The binder in this lesson covers a patch of bacterial ribosome-binding factor A where two helices, the strands of a sheet and the adjoining loops come to the surface. Structures and binding outcomes are all computed by a model, and none is measured.

Target sequence: MSERMRRVNEAVRSVVADALGDLQDPRIGLVTVTGVKITPDLREGKVFVSVLGNEKKRRASLAGLESATGFVQARLGRDLRLRRTPALTFEYDPSVEHGVHMSKLIEQLDPGPAPEPDDDEQTG

Starting binder: NKKIEKVYKKGRRIYKKRKSKSKKDLSKIINEIIKELFKYFKDDEEDQDELKYLKVLVKQSDKMIAIQILNNLIKILEEILFQ

Predicted complex (target, then binder):
């Protein structure tokens, strides 16, 4: 029952990721498509994205993606034979940022292998 | 320099064949590019931090995300090489 929608979501995610790779908008930084959720009636879809950088870069990238919605939707309609082309919205996915933050925090708490004879390094 | 151009050409070749490449193959070229970019941006702490972020992201991601990261890195390399 949800297997059809899983296939639709995967197909849309692939086309959207390729389309985003072709964008030339300088506001759009390093963006990755982490997920897609299309409604079963194919009228609407959410594209979840991870954006590298601070909040300012994230806002700029999302603004650029919103401006590119028509381009992405046109690519979607051309490359997929869906009953209709969903209206897309882009949403920030914080899950990748949370994983990266935890890894950086672990690196800061573990200063690496302490050189046993060297007293110059701060050990944790 | 020649190392940047070399990884750019290799990255483009692998990206063209991305659908037939494994996540491991993609991660390998991505890490090669990041290594050269660490050298290129050695005096820029913000760029160093962004490269560290990308290393973690590739490690924790699936093939589709790795493909997207590779394309983004190729764009950075093009900016360095061709403006």
């Amino acid at each position: 029952m949800s297997e059809r929608m899983r296939r639709v979501n995967e197909a849309v995610r692939s086309v959207v990721a390729d389309a985003l790779g072709d964008l030339q908008d300088p506001r759009i930084g390093l963006v990755t498509v982490t997920g897609v959720k299309i409604t079963p009636d194919l009228r609407e879809g959410k594209v979840f994205v991870s954006v590298l950088g601070n909040e300012k870069k994230r806002r700029a990238s999302l603004a650029g993606l919103e401006s590119a919605t028509g381009f992405v939707q046109a690519r979607l309609g051309r490359d997929l034979r869906l009953r209709r082309t969903p209206a897309l919205t882009f949403e920030y996915d914080p899950s990748v940022e949370h994983g990266v933050h935890m890894s950086k925090l672990i690196e800061q708490l573990d200063p690496g292998p302490a050189p046993e004879p060297d007293d110059d390094e701060q050990t944790g | 320099n020649k190392k940047i151009e070399k990884v750019y050409k290799k990255g483009r070749r692998i990206y063209k064949k991305r659908k037939s490449k494994s996540k491991k193959d993609l991660s390998k070229i991505i890490n090669e590019i990041i290594k050269e970019l660490f050298k290129y941006f050695k005096d820029d702490e913000e760029d160093q931090d962004e490269l560290k972020y990308l290393k973690v992201l590739v490690k924790q991601s699936d093939k589709m995300i790795a493909i997207q990261i590779l394309n983004n890195l190729i764009k950075i390399l093009e900016e360095i090489l061709f403006q």

The starting design is a helical minibinder of 83 residues that the model cannot place on the target with confidence. Each step mutates the baseline, meaning the best design so far, and is judged against it. Mutations always refer to the binder.

Problem: Met64 and Lys75, in the binder's fourth helix, have no reliable contacts. What do M64R and K75T do together?

Solution: The pair is predicted to impair binding. The placement is still uncertain, so contacts offer no explanation.

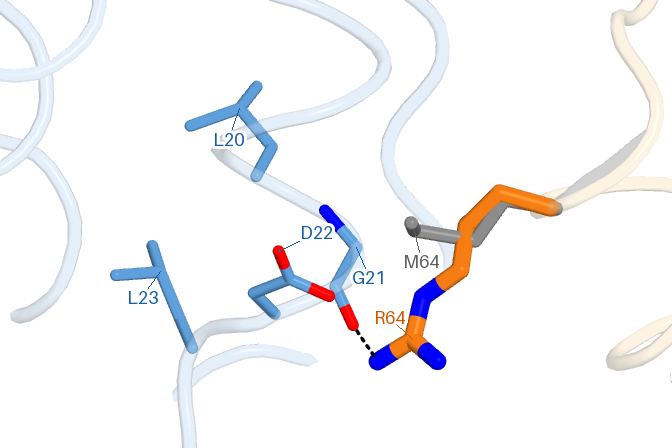
M64R near target Leu20, Gly21, Asp22 and Leu23, with the old side chain gray, the new one orange and the target's residues blue. Each close-up shows one of several predicted models, with close polar atoms joined by dashes; some don't hold up in repeat predictions, and the text doesn't count them.

Problem: Gln68, in the same helix, also lacks known partners. How does Q68I, a swap from polar to hydrophobic, fare?

Solution: It comes out behind in the prediction. Neither design docks convincingly, which leaves the cause open.

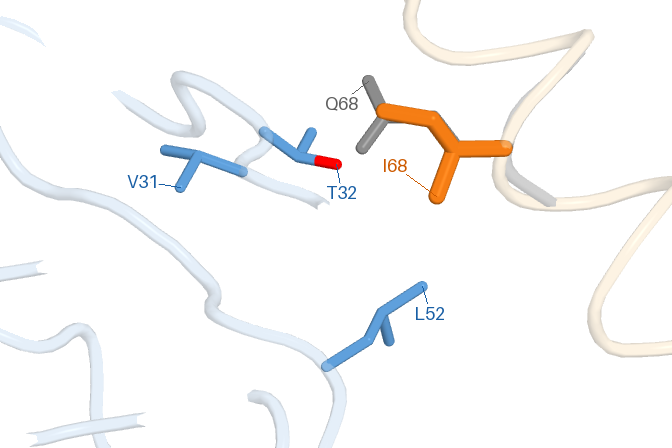
Q68I near target Val31, Thr32 and Leu52.

Problem: Ser61 lies in the loop before the fourth helix and, like Met64, has no established contacts. What follows from S61G with M64L?

Solution: Predicted affinity is far higher, and this becomes the baseline. The binder now has a defined position, with Leu64 against Arg13, Ser14 and Ala17 of a target helix. Gly61 makes no lasting contact. Leucine may fit that surface while glycine eases the turn, but this step cannot divide the credit.

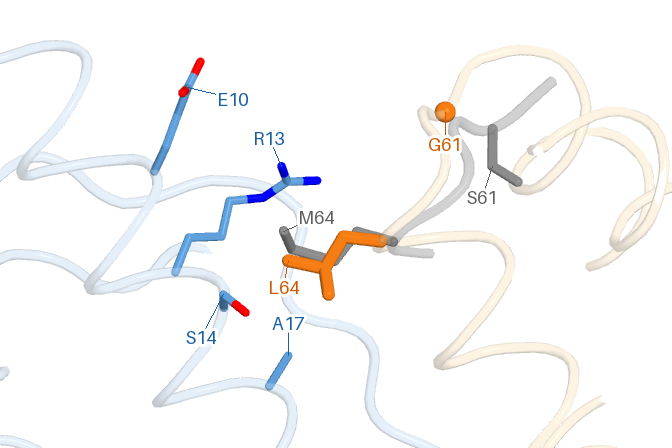
M64L and S61G, with target Glu10, Arg13, Ser14 and Ala17.

Problem: Asn72, in the fourth helix, rests on target Leu30 and hydrogen-bonds to the backbone of target Val31. Can N72D do the same job?

Solution: The variant is inferior by the score. Asp72 still touches Leu30, but the hydrogen bond is gone, probably because a carboxylate cannot donate one as an amide can.

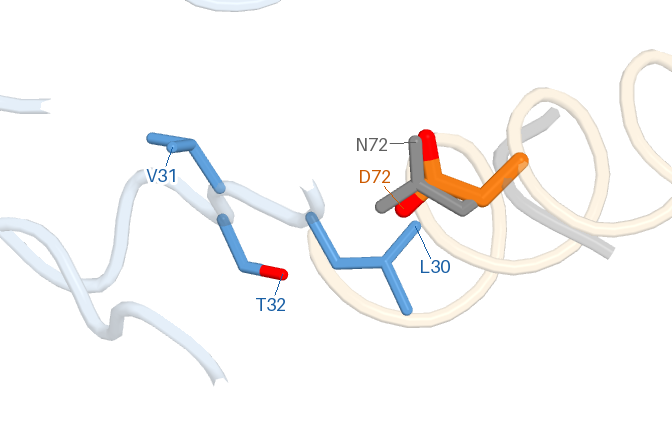
N72D beside target Leu30, Val31 and Thr32.

Problem: Given that Asn72 has both a greasy neighbor in target Leu30 and a polar partner in the Val31 backbone, what about N72V?

Solution: It is predicted to be severely damaging. Val72 keeps the Leu30 contact without the hydrogen bond, and binder Ile65 loses target Thr32. Both replacements lack that bond, suggesting that it helps hold the helix in place.

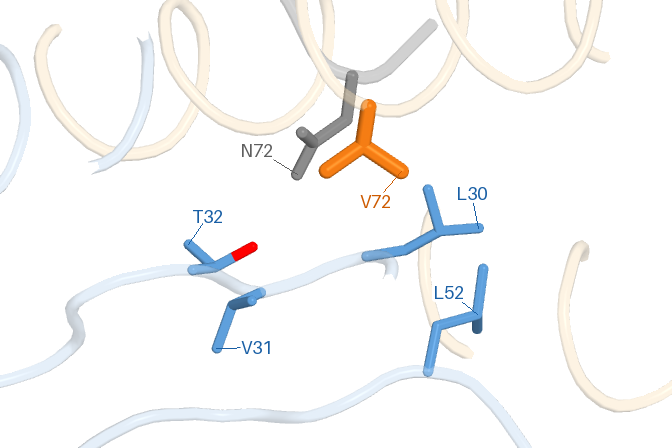
N72V with target Leu30, Val31, Thr32 and Leu52.

Problem: Ile30, in the second helix, has no regular partner on the target, while Val56, in the third, meets target Val100. What is the effect of I30V and V56I?

Solution: The pair is predicted to be tolerated, with no real gain, and the baseline stays. Val30 remains out of contact and Ile56 still meets Val100, so these conservative swaps appear to change little.

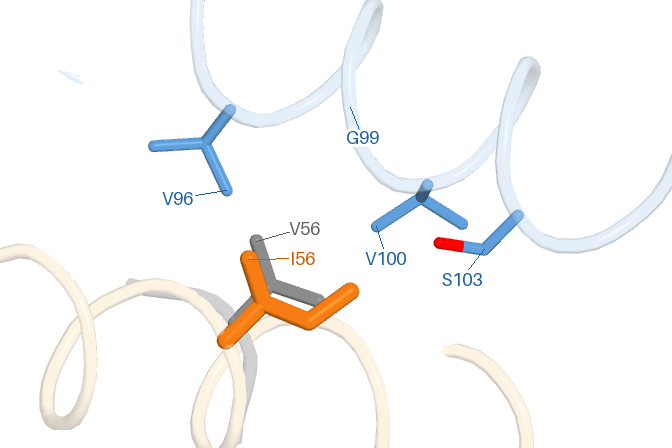
V56I facing target Val96, Gly99, Val100 and Ser103.

Problem: Leu57, in the third helix, lies against Thr32 on a target strand and Val96 on a target helix. What happens with L57G?

Solution: Predicted affinity is much lower. Gly57 only grazes Val96, and the binder shifts, losing the hydrogen bond from its Tyr53 to target Ser50 and the contact of its Ile65 with Thr32. Removing the side chain probably leaves a gap, and glycine may also loosen the helix.

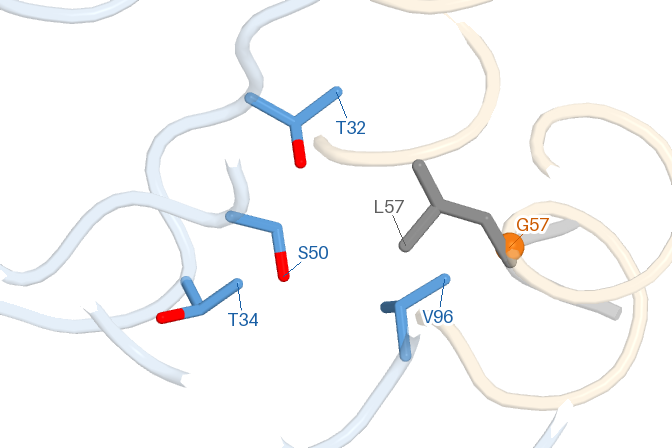
L57G near target Thr32, Thr34, Ser50 and Val96.

Problem: How does L57M treat those same contacts between Leu57 and target Thr32 and Val96?

Solution: It is predicted to improve binding, and Met57 joins the baseline. The partners are unchanged, so they alone do not explain the gain. A longer, more flexible side chain may fill the space more closely.

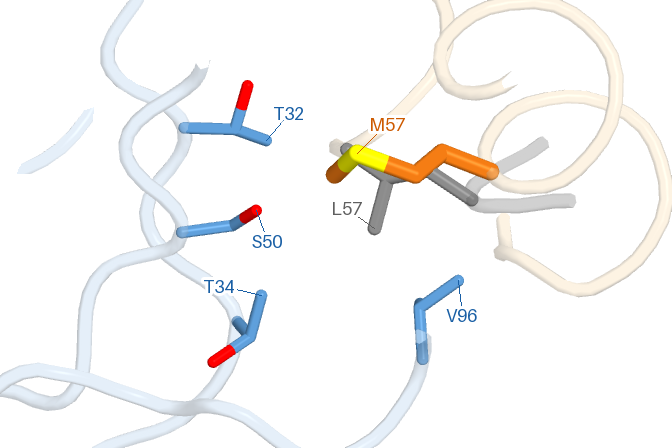
L57M among target Thr32, Thr34, Ser50 and Val96.

Problem: In this baseline, Gln68 touches target Ala17, Thr32 and Val33 and hydrogen-bonds to the Val33 backbone. Does the nearly identical shape offered by Q68E suffice?

Solution: The variant falls far behind in the prediction, and the model can no longer place it reliably. Glutamate probably brings a charge into an enclosed spot while removing the amide's hydrogen-bond donor.

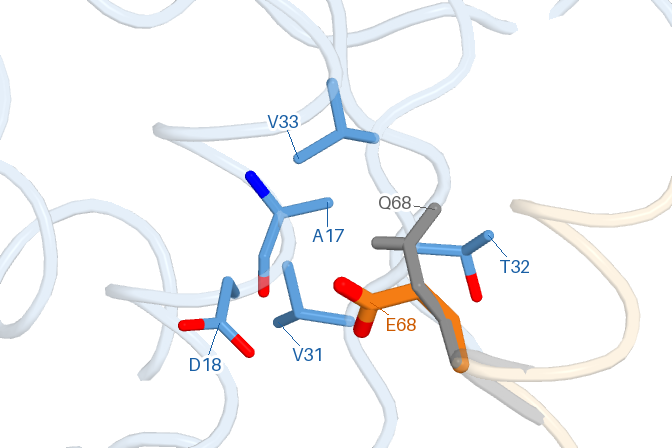
Q68E laid onto the earlier pose, with target Ala17, Thr32 and Val33.

Problem: Gln68 and Asn72 bond to the backbone of target Val33 and Val31, respectively. What if Q68W and N72Y put aromatic rings there?

Solution: The pair is predicted to impair binding greatly, and no dependable pose remains. The rings may be too bulky to stand in for amides along the strand, though either mutation could be responsible.

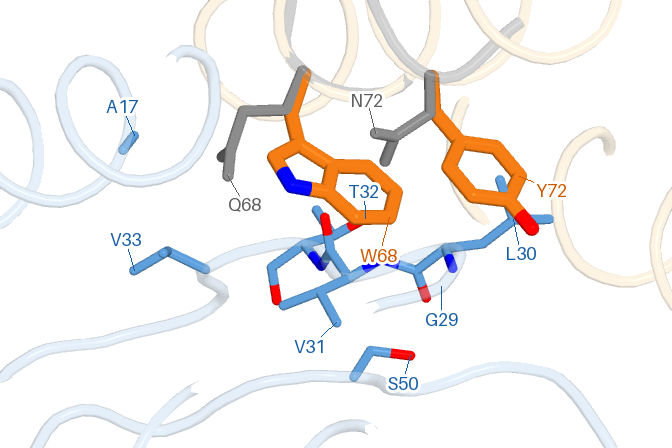
Q68W and N72Y laid onto the earlier pose, with target Leu30, Val31, Thr32 and Val33.

Problem: Leu64 covers target Arg13, Ser14 and Ala17, and Gln68 reaches from Ala17 to Thr32 and Val33. How do L64G and Q68M fare together?

Solution: This design is far inferior by the score, and its docking is uncertain. Glycine removes a packing side chain and methionine removes an amide, so two supports plausibly go at once.

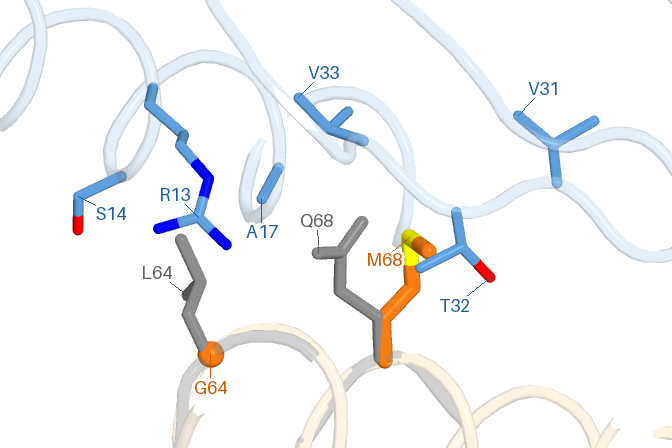
L64G and Q68M laid onto the earlier pose, with target Arg13, Ala17 and Val33.

Problem: Tyr53, in the third helix, touches target Leu52 and Val96, and Leu64 spans target Arg13, Ser14 and Ala17. What comes of enlarging one and shrinking the other, with Y53W and L64V?

Solution: The combination is predicted to be very damaging. Trp53 meets target Leu30, Leu52 and Val100, while Val64 reaches only Arg13. Binder Ile65 loses target Thr34, Asn72 loses its bond to Val31, and Ile76 loses Leu30. The fourth helix seems to sit less well, but neither mutation can be singled out.

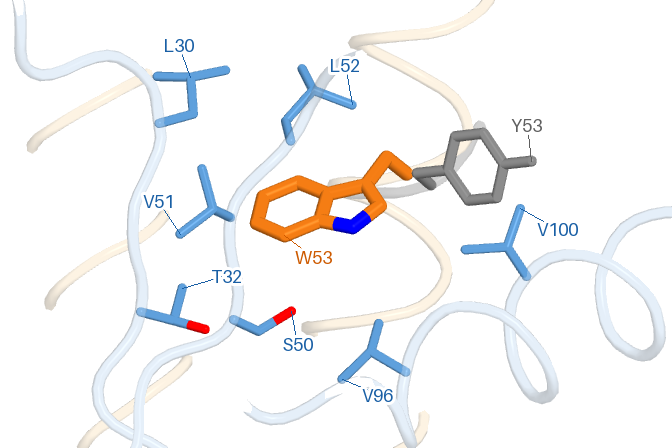
Y53W laid over the old side chain, with target Leu30, Leu52, Val96 and Val100.

Problem: Leu54, in the third helix, leans on Leu52 in a target loop. What does L54E do?

Solution: Predicted affinity drops sharply, and the binder's position becomes unclear. A charged carboxylate is likely a poor partner for this hydrophobic spot.

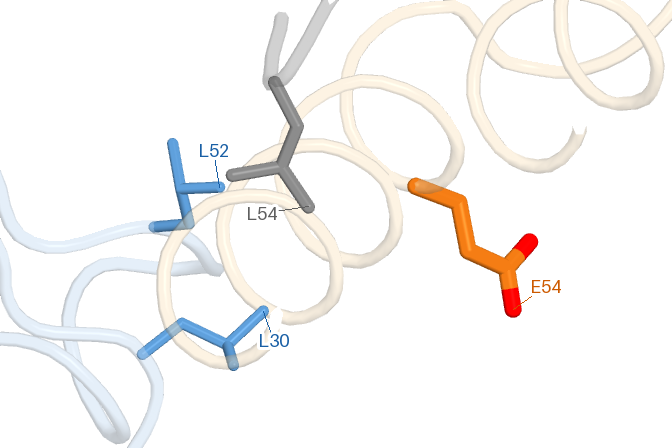
L54E laid onto the earlier pose, with target Leu30 and Leu52.

Problem: Glu50, in the third helix, touches target Leu52 and forms a salt bridge with target Lys57. Gln68 bonds to the target's Val33 backbone. What is the result of E50Y with Q68I?

Solution: The pair comes out far behind in the prediction, without a trustworthy pose. Losing the Gln68 amide would fit the earlier steps, but Tyr50 may contribute too.

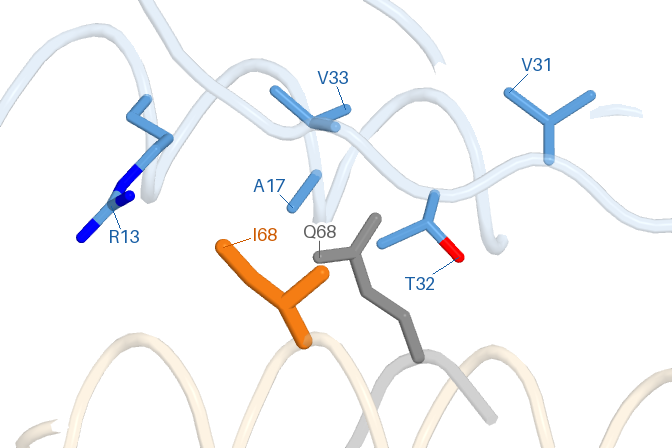
Q68I near target Ala17, Val31, Thr32 and Val33.

Problem: What if E50I alone replaces Glu50, with its contact to target Leu52 and its bridge to target Lys57?

Solution: It is predicted to be tolerated, about level with the baseline, which is retained. Ile50 merely brushes target Leu30 and Leu52. The salt bridge thus looks dispensable, perhaps because water competes for both charges.

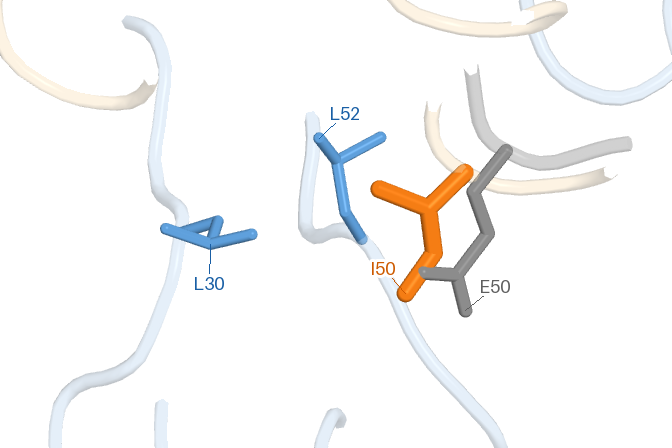
E50I beside target Leu30 and Leu52.

Problem: Leu64 sits on target Arg13, Ser14 and Ala17. How does L64M, restoring the starting residue, compare?

Solution: It is predicted to impair binding substantially. Met64 keeps Arg13 and Ser14 but misses Ala17. With the position now tested alone, leucine's branched shape appears to matter beyond simple hydrophobicity.

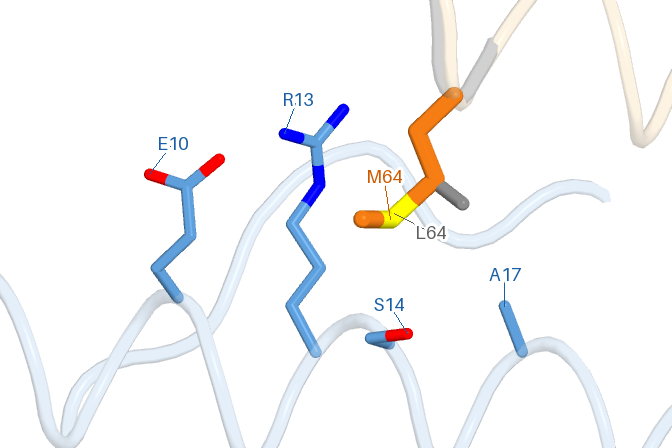
L64M with target Glu10, Arg13, Ser14 and Ala17.

Problem: Asn71, in the fourth helix, makes only glancing contact with target Gly21. What does N71R change?

Solution: The mutation is predicted to be advantageous and enters the baseline. Arg71 lies against Gly21 and hydrogen-bonds to the backbone of target Ala17. Binder Val56 also gains target Gly99, and binder Lys75 gains target Leu30. Arginine's length probably lets it reach a backbone carbonyl that asparagine cannot.

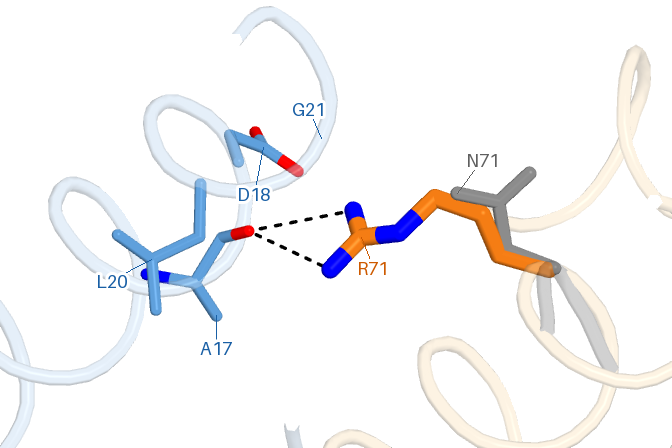
N71R alongside target Ala17, Asp18, Leu20 and Gly21.

Problem: Asp62, in the loop before the fourth helix, forms a salt bridge with target Arg13. What is the effect of D62S?

Solution: The variant is far inferior by the score and has no well-defined placement. Neutral serine cannot supply the charge pairing, which may anchor this loop, although an effect on the loop's own shape is also possible.

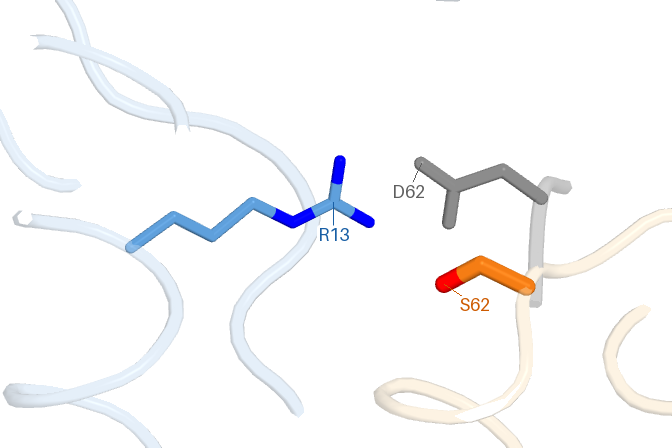
D62S with target Arg13.

The best design overall carries L57M, S61G, M64L and N71R. It is far superior to the start by the score, and its interface is modelled with confidence.

Final binder: NKKIEKVYKKGRRIYKKRKSKSKKDLSKIINEIIKELFKYFKDDEEDQDELKYLKVMVKQGDKLIAIQILRNLIKILEEILFQ

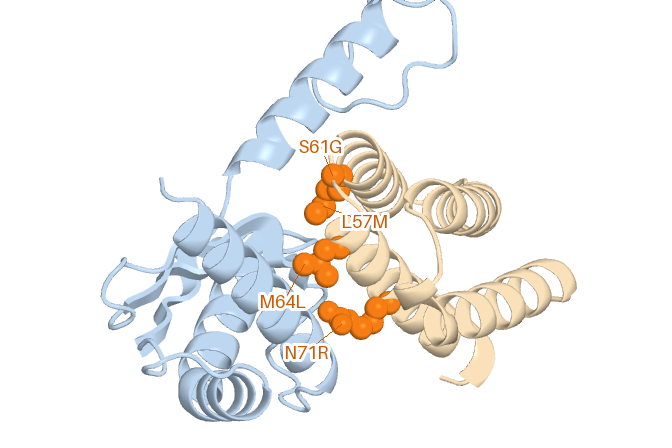
The final complex, with the target pale blue, the binder pale orange and the side chains that differ from the start as orange spheres.

The predictions favor a binder whose third and fourth helices combine fitted hydrophobic packing with hydrogen bonds to the target's backbone. Along the fourth, they favor leucine at 64 against target Arg13, Ser14 and Ala17, the amides of Gln68 and Asn72 against the backbone of target Val33 and Val31, and arginine at 71 reaching target Ala17. Just before that helix, Asp62 pairs with target Arg13, and Gly61 is retained, though never tested alone.

Along the third helix, they favor methionine at 57 between target Thr32 and Val96, and leucine at 54 against target Leu52. Binder Tyr53 adds packing and a hydrogen bond to target Ser50. Positions 50 and 56 allow some latitude, while the salt bridges from binder Asp49 and Lys52 to target Lys104 and Glu107 remain untested.

The changes to avoid, by these predictions, are an acid at 54, 68 or 72, a hydrophobic replacement for either amide, glycine at 57, methionine at 64 and serine in place of Asp62.